# Designing a minibinder for a Runella LytR/AlgR family response regulator

The target is a LytR/AlgR family response regulator transcription factor from Runella, possibly a single domain of it.

Target sequence: MQKQGSPNQLFLHIKNHKEAVSWMQIIHLESTRNYTIIYLVDGRQILTAKNLGHFEQILPSDFIRINRSFIINQEYIKHSDKRNHVCVLLNDKKIKVSTSRWTKVRDLLTKPSH

Starting minibinder: QLKFNDLTLEAKNPSVLEGLMKYVTGNDKVEFDFEGDNEEKQKKAFEDFREDIFEKLKEKLKKQ

Co-folded model of the target and the binder:
Amino acid sequence: MQKQGSPNQLFLHIKNHKEAVSWMQIIHLESTRNYTIIYLVDGRQILTAKNLGHFEQILPSDFIRINRSFIINQEYIKHSDKRNHVCVLLNDKKIKVSTSRWTKVRDLLTKPSH
Amino acid sequence: QLKFNDLTLEAKNPSVLEGLMKYVTGNDKVEFDFEGDNEEKQKKAFEDFREDIFEKLKEKLKKQ
Repeated sequence: MQKQGSPNQLFLHIKNHKEAVSWMQIIHLESTRNYTIIYLVDGRQILTAKNLGHFEQILPSDFIRINRSFIINQEYIKHSDKRNHVCVLLNDKKIKVSTSRWTKVRDLLTKPSH
Repeated sequence: QLKFNDLTLEAKNPSVLEGLMKYVTGNDKVEFDFEGDNEEKQKKAFEDFREDIFEKLKEKLKKQ
């Protein structure tokens, strides 16, 4: 799935002001129940009511939807466990890739650059 | 009383709310995006977040 989003930043409304977050700051996004958490490299976690479909449409192609609940920045993937269909991030978080997305994700991960 | 479930968040205990999030998550950098695309959707998001935080608090307190 190819998406065209903001070239280098995401705009959020935090503490009653608009903040621009560089897409390079984002490690991954996780959707659970009725909210999404954006995990940043500096340790910030930003909670939003926007769903992952929204973010898929605006984030650059470096961000990969690997299952219903996760979008990851491929720059932060440490390695993948091909036997178990798992991506391991630089923060050692392990996220399972959905069966329907595995082939596409695997192919993206075998290319050292986009 | 801790009330996270309204879109405007009840302001009578803002320091309690901040402290609870920090205590439960161990992360003092948890922030909320309030860009309003739908007031009902935002309310449901905060209600679910509140439930998740309170469940974590209950587990943390039982281990003490």

All structures and binding outcomes here are computational predictions, not measurements.

## Mutant 1: E31F+F32K

Binder E31 paired its backbone with target Q45 and L47, packed on I14 and formed a salt bridge with R44. Its strand neighbour F32 rested on target L47. The mutant was expected to reduce affinity sharply. It could not be placed reliably on the target, and neither mutation could be singled out.

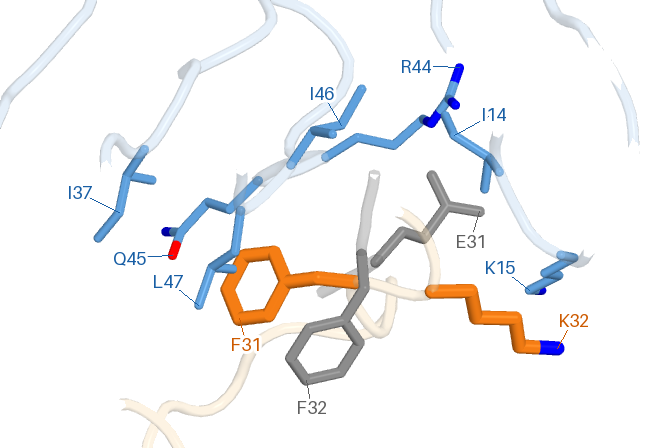
E31F+F32K overlaid on the template's pose near target I14, R44 and L47, with old side chains gray, new ones orange and target residues blue. Each close-up shows one of several predicted models, with close polar atoms joined by dashes; a bond that most other predictions lack is treated as absent in the text.

## Mutant 2: F32E+E35D

Binder F32 lay against target L47, while E35, in the next loop, formed a salt bridge with target K50. Predicted affinity hardly moved. E32 still reached L47 and the shorter D35 only grazed K50, so neither the ring nor the salt bridge seemed essential.

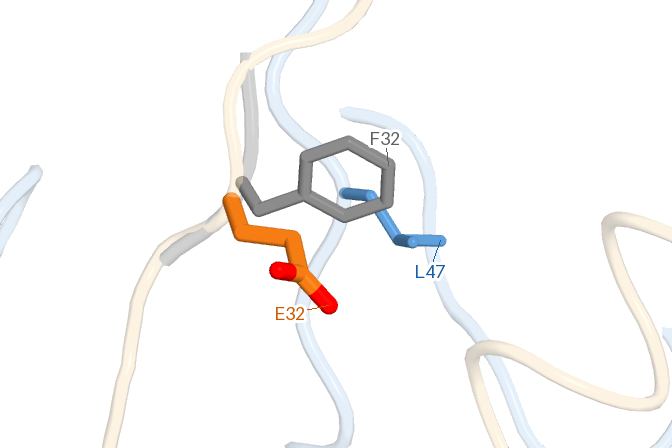
F32E beside target L47.

## Mutant 3: K44G+A45T+F49W

In the binder's third helix, K44 touched target N34, A45 touched A49, and F49 covered Y35 and L47. No real change in affinity was expected. G44 lost its contact, T45 kept A49, and W49 additionally reached target T48, so gains and losses may have cancelled.

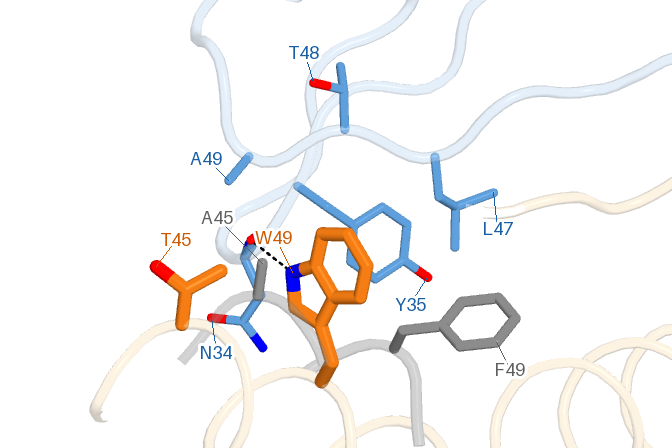
F49W and A45T near target Y35, L47, T48 and A49.

## Mutant 4: D48S+E51K

Both binder helix residues formed salt bridges with target R33, and D48 also hydrogen-bonded to N34 and packed on Y35. Affinity was predicted to hold steady. S48 retained only packing on N34 and K51 brushed R33, suggesting that these salt bridges contributed little.

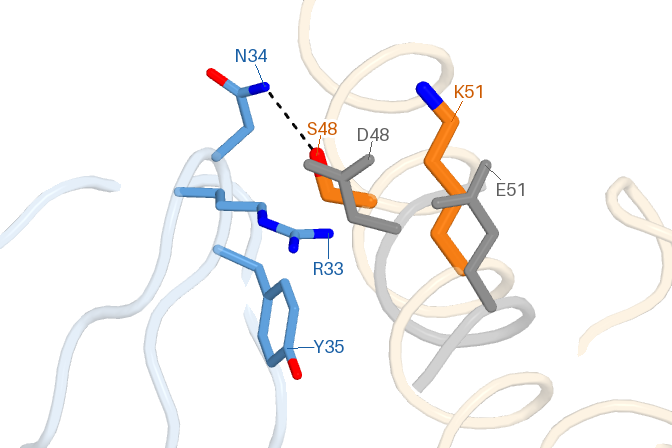
D48S+E51K facing target R33, N34 and Y35.

## Mutant 5: Y23F+K29R+E35H

Binder Y23 had no lasting target contact. K29 lay along target G43 and R44, bonding to the backbone of D42 and Q45, and E35 paired with target K50. This combination was expected to enhance affinity and became the template.

F23 stayed clear of the target, R29 kept the backbone bonds, and H35 packed on target H13 with a backbone hydrogen bond to K50. Binder D33 also gained packing on H13. A closer fit there may have helped, though no mutation was tested alone.

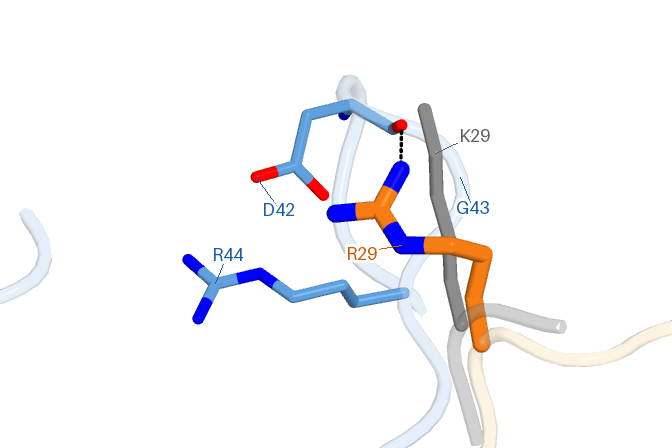
K29R alongside target D42, G43 and R44.

## Mutant 6: L7Y

L7, in the binder's first helix, made no consistent contact with the target. Predicted affinity stayed level, probably because Y7 also remained outside the interface.

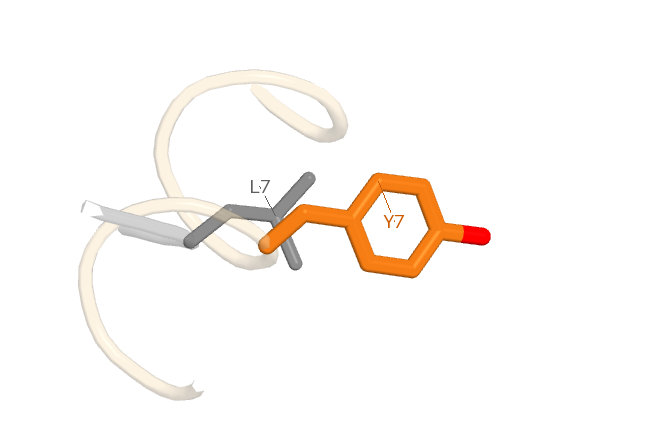
L7Y, with no target residue near enough to show.

## Mutant 7: E31F+D52L

Binder E31 now packed on target I14 and I46. D52, in the third helix, hydrogen-bonded to target Y35 and formed a salt bridge with R33. Together the mutations were expected to reduce affinity. F31 extended to target K15 and R44, but L52 kept only packing on Y35, and binder F34 lost its packing on L47, T48 and A49. These losses may have outweighed the ring's gains.

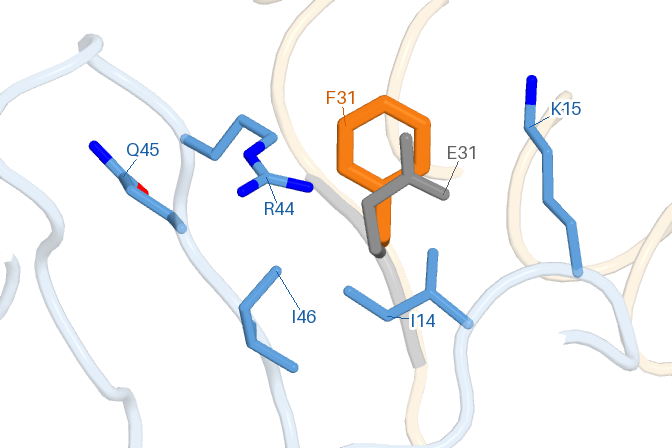
E31F among target I14, K15, R44 and I46.

## Mutant 8: F49I

Binder F49 sat on target Y35 and L47. Isoleucine was expected to enhance affinity, and this mutant became the template. I49 touched the same residues, so its contacts did not explain the gain, though a compact, branched side chain may have fitted the hydrophobic patch better. Elsewhere, binder E18 gained a salt bridge with target K15.

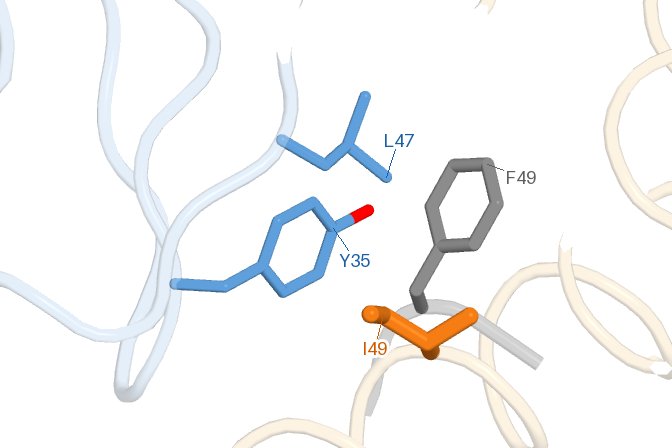
F49I against target Y35 and L47.

## Mutant 9: R29K+K41A

Binder R29 bonded to the backbone of target D42 and Q45, while K41, in the third helix, skimmed target A49. The pair left predicted affinity essentially unchanged. K29 kept those bonds and A41 still skimmed A49, suggesting that either basic residue could serve at position 29.

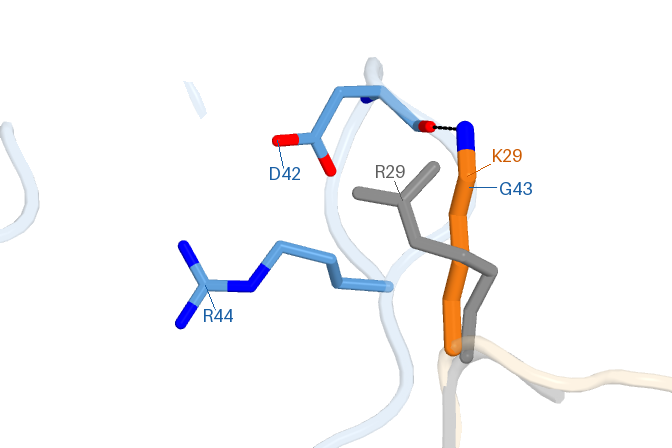
R29K next to target D42, G43 and R44.

## Mutant 10: F34W+K41R

Binder F34, just past the strand, packed on target T48 and A49, and K41 lightly touched A49. A reduction in affinity was expected. R41 packed on A49, but W34 kept no such packing and made only a backbone bond to target H13. Binder D33 also lost its packing on H13. The larger ring may have fitted poorly.

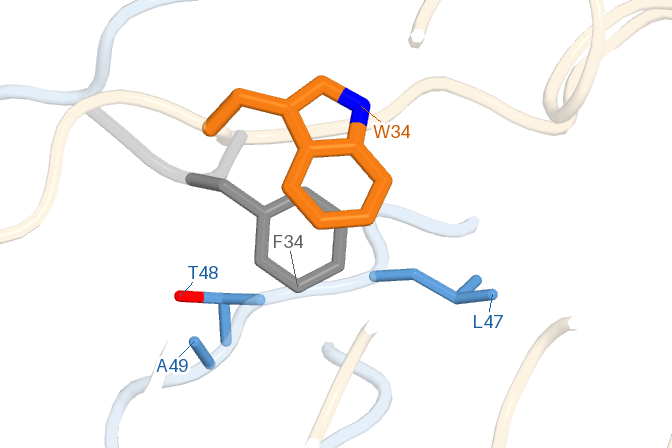
F34W near target L47, T48 and A49.

## Mutant 11: E18Y+E31V

Binder E18, in the second helix, formed a salt bridge with target K15. E31 packed on target I14 and I46 and had regained its salt bridge with R44. These mutations were expected to reduce affinity. Y18 made no stable contact, and V31 kept the packing and strand pairing. Both salt bridges were gone, apparently with nothing to compensate.

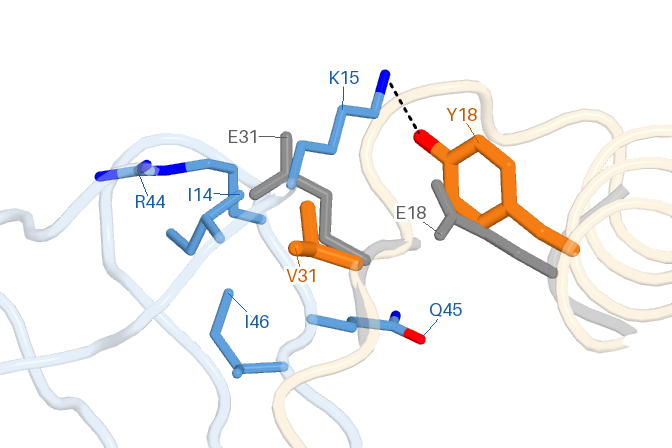
E18Y+E31V near target I14, K15, R44 and I46.

## Mutant 12: F34M+D48M

Binder F34 rested on target T48 and A49, while D48 made polar contacts with target R33 and N34. Here the expected reduction in affinity was large. M34 made only a backbone bond to target H13, and M48 kept its packing without the polar bonds. Binder D37 also lost touch with target A49 and K50. Since D48S had been tolerated, losing F34 was a plausible cause, although methionine at 48 may have contributed.

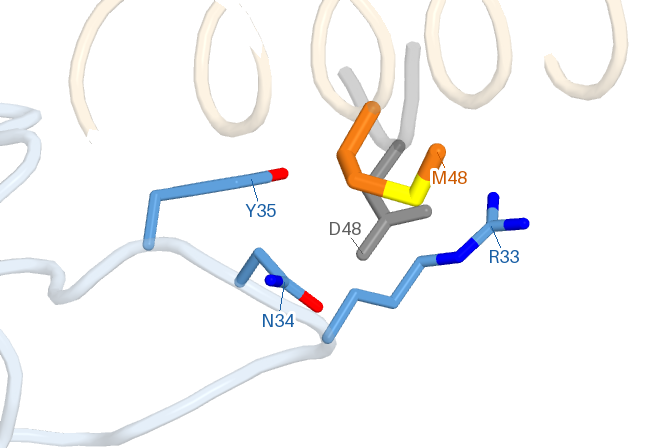
D48M beside target R33, N34 and Y35.

## Mutant 13: K22R+E31F

Binder K22, in the second helix, lay near the like charge of target K15, and E31 contacted target I14, I46 and R44. The mutant was expected to enhance affinity and was adopted as the template.

R22 had no persistent target contact, perhaps easing repulsion. F31 preserved the strand pairing and packed on target I14, K15, R44 and I46, where isoleucines and the aliphatic stems of basic side chains can accommodate a ring. E31F had fared poorly with other partners on earlier templates, so any benefit seemed to depend on context.

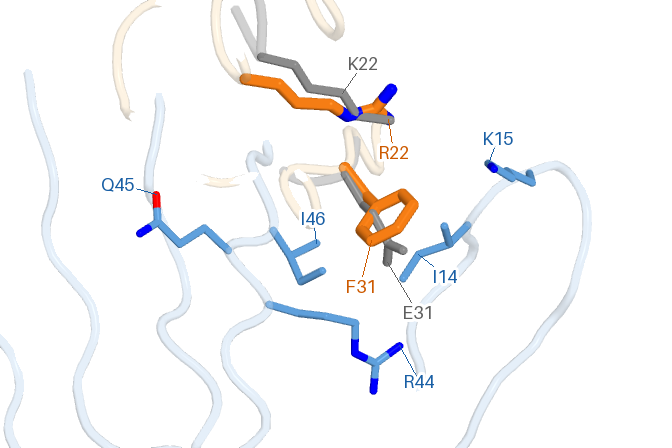
K22R+E31F near target I14, K15, R44 and I46.

## Mutant 14: M21F+F34L

Binder M21, in the second helix, grazed target Y35 and L47, and F34 packed on T48 and A49. The pair was expected to reduce affinity. F21 packed on L47, but L34 only brushed target H13. Every replacement of F34 had lost the same packing, suggesting that phenylalanine's shape mattered, though none was tested alone.

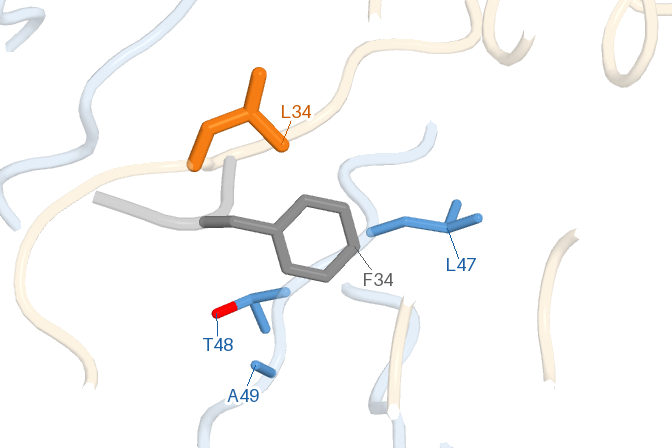
F34L near target L47, T48 and A49.

## Mutant 15: M21F+D48S+K56R

Binder M21 lightly touched target Y35 and L47, D48 engaged R33, N34 and Y35, and K56 had no regular contact. Little difference in affinity was predicted. F21 packed on target Y35, I37 and L47, S48 hydrogen-bonded to N34, and R56 stayed clear. Binder D52 took over the salt bridge to R33, possibly compensating for D48. The tolerance of M21F here further implicated F34L in the previous mutant.

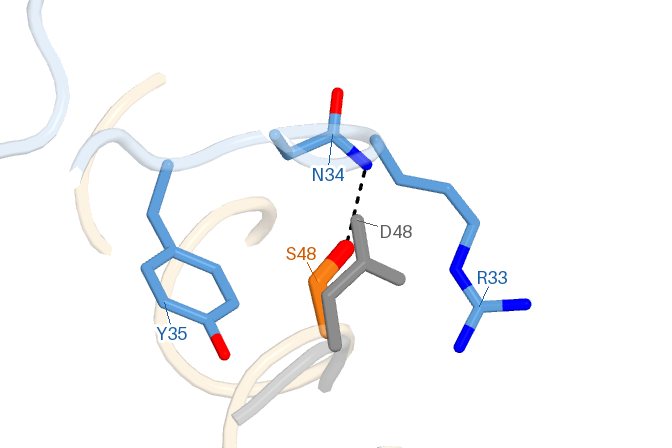
D48S facing target R33, N34 and Y35.

## Mutant 16: Q42R

Q42, in the binder's third helix, did not steadily engage the target. Affinity was expected to remain similar. R42 found no partner either, so its charge probably had little to act on.

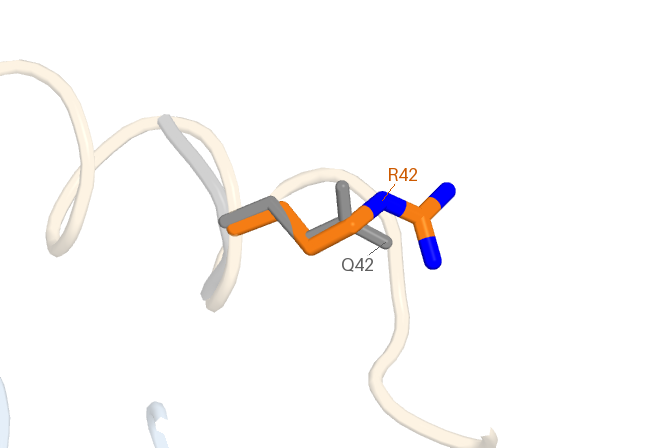
Q42R, with no target residue within drawing range.

## Mutant 17: N27K+F31M+D33H

Binder N27 hydrogen-bonded to the backbone of target G43, and F31 packed around I14 and I46. D33 packed on target L12 and H13 and bonded to the backbone of H13 and L47. A steep reduction in affinity was expected. No dependable bound arrangement emerged, perhaps because the strand and the loop before it were disturbed together.

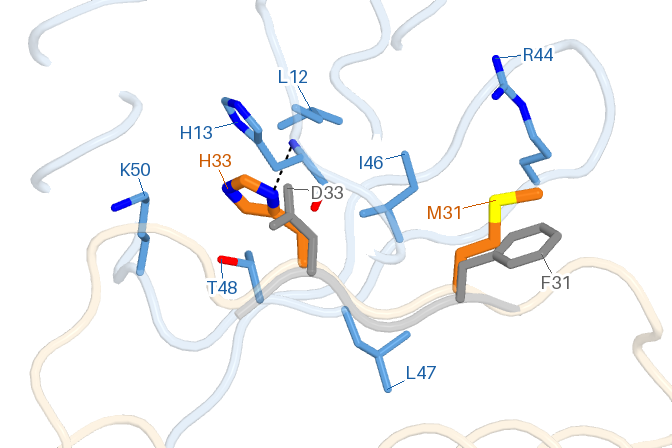
F31M and D33H near target L12, H13, I46 and L47.

## Mutant 18: L9A

L9, in the binder's first helix, lacked any sustained target contact. The mutation was predicted to be neutral for affinity, consistent with A9 also staying off the interface.

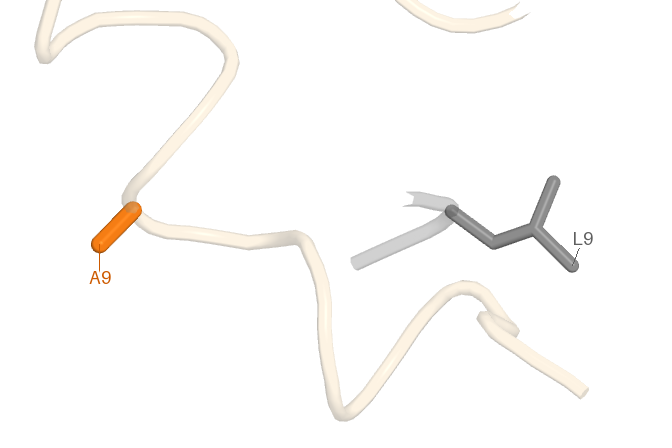
L9A, with the old binder overlaid on the new pose and no target residue close enough to show.

## Mutant 19: F32K

Binder F32 packed on target L47 from the middle of the strand. This single mutation was expected to reduce affinity greatly, and the model found no convincing placement. Glutamate had been tolerated here, so the positive charge was a likelier problem than the missing ring, perhaps through repulsion from target K15. F32K could thus also have accounted for mutant 1.

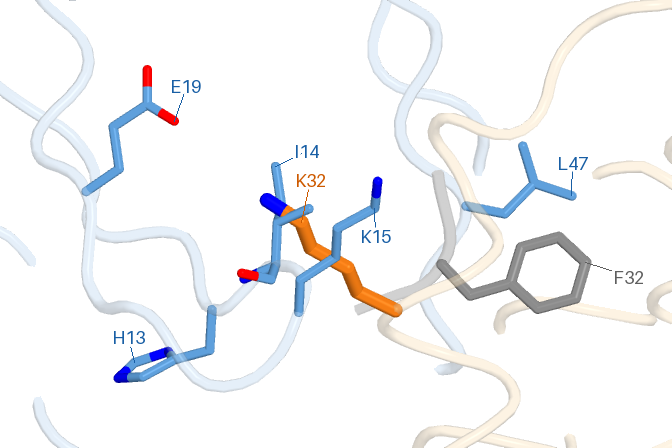
F32K overlaid on the template's pose near target H13, K15, E19 and L47.

## What the predictions favor

Mutant 13 was the best design, carrying Y23F+K29R+E35H, F49I and K22R+E31F. Its interface was modelled with confidence, and its predicted affinity was far above that of the starting design.

Final minibinder: QLKFNDLTLEAKNPSVLEGLMRFVTGNDRVFFDFHGDNEEKQKKAFEDIREDIFEKLKEKLKKQ

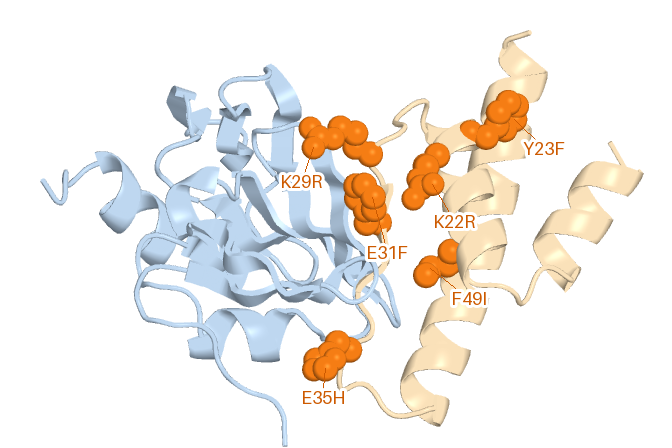
The final complex, with the target pale blue, the binder pale orange and side chains differing from the start as orange spheres.

The predictions favored a binder strand paired with the backbone of target Q45 and L47, flanked by a basic residue at binder position 29 near target D42 and by D33 and H35 at target H13. Phenylalanine suited binder position 34, over target T48 and A49, and in the right context position 31, over I14 and I46. In the helix, isoleucine was preferred to phenylalanine at binder position 49, against target Y35 and L47. Polar side chains at binder positions 48 and 52 suited target N34 and Y35, while individual salt bridges to R33 appeared dispensable.

The clearest thing to avoid was lysine at binder position 32. With less certainty, because these came in combinations, the predictions also disfavored replacing binder F34, putting hydrophobic residues at 48 or 52, E18Y+E31V, and changing N27, F31 and D33 together.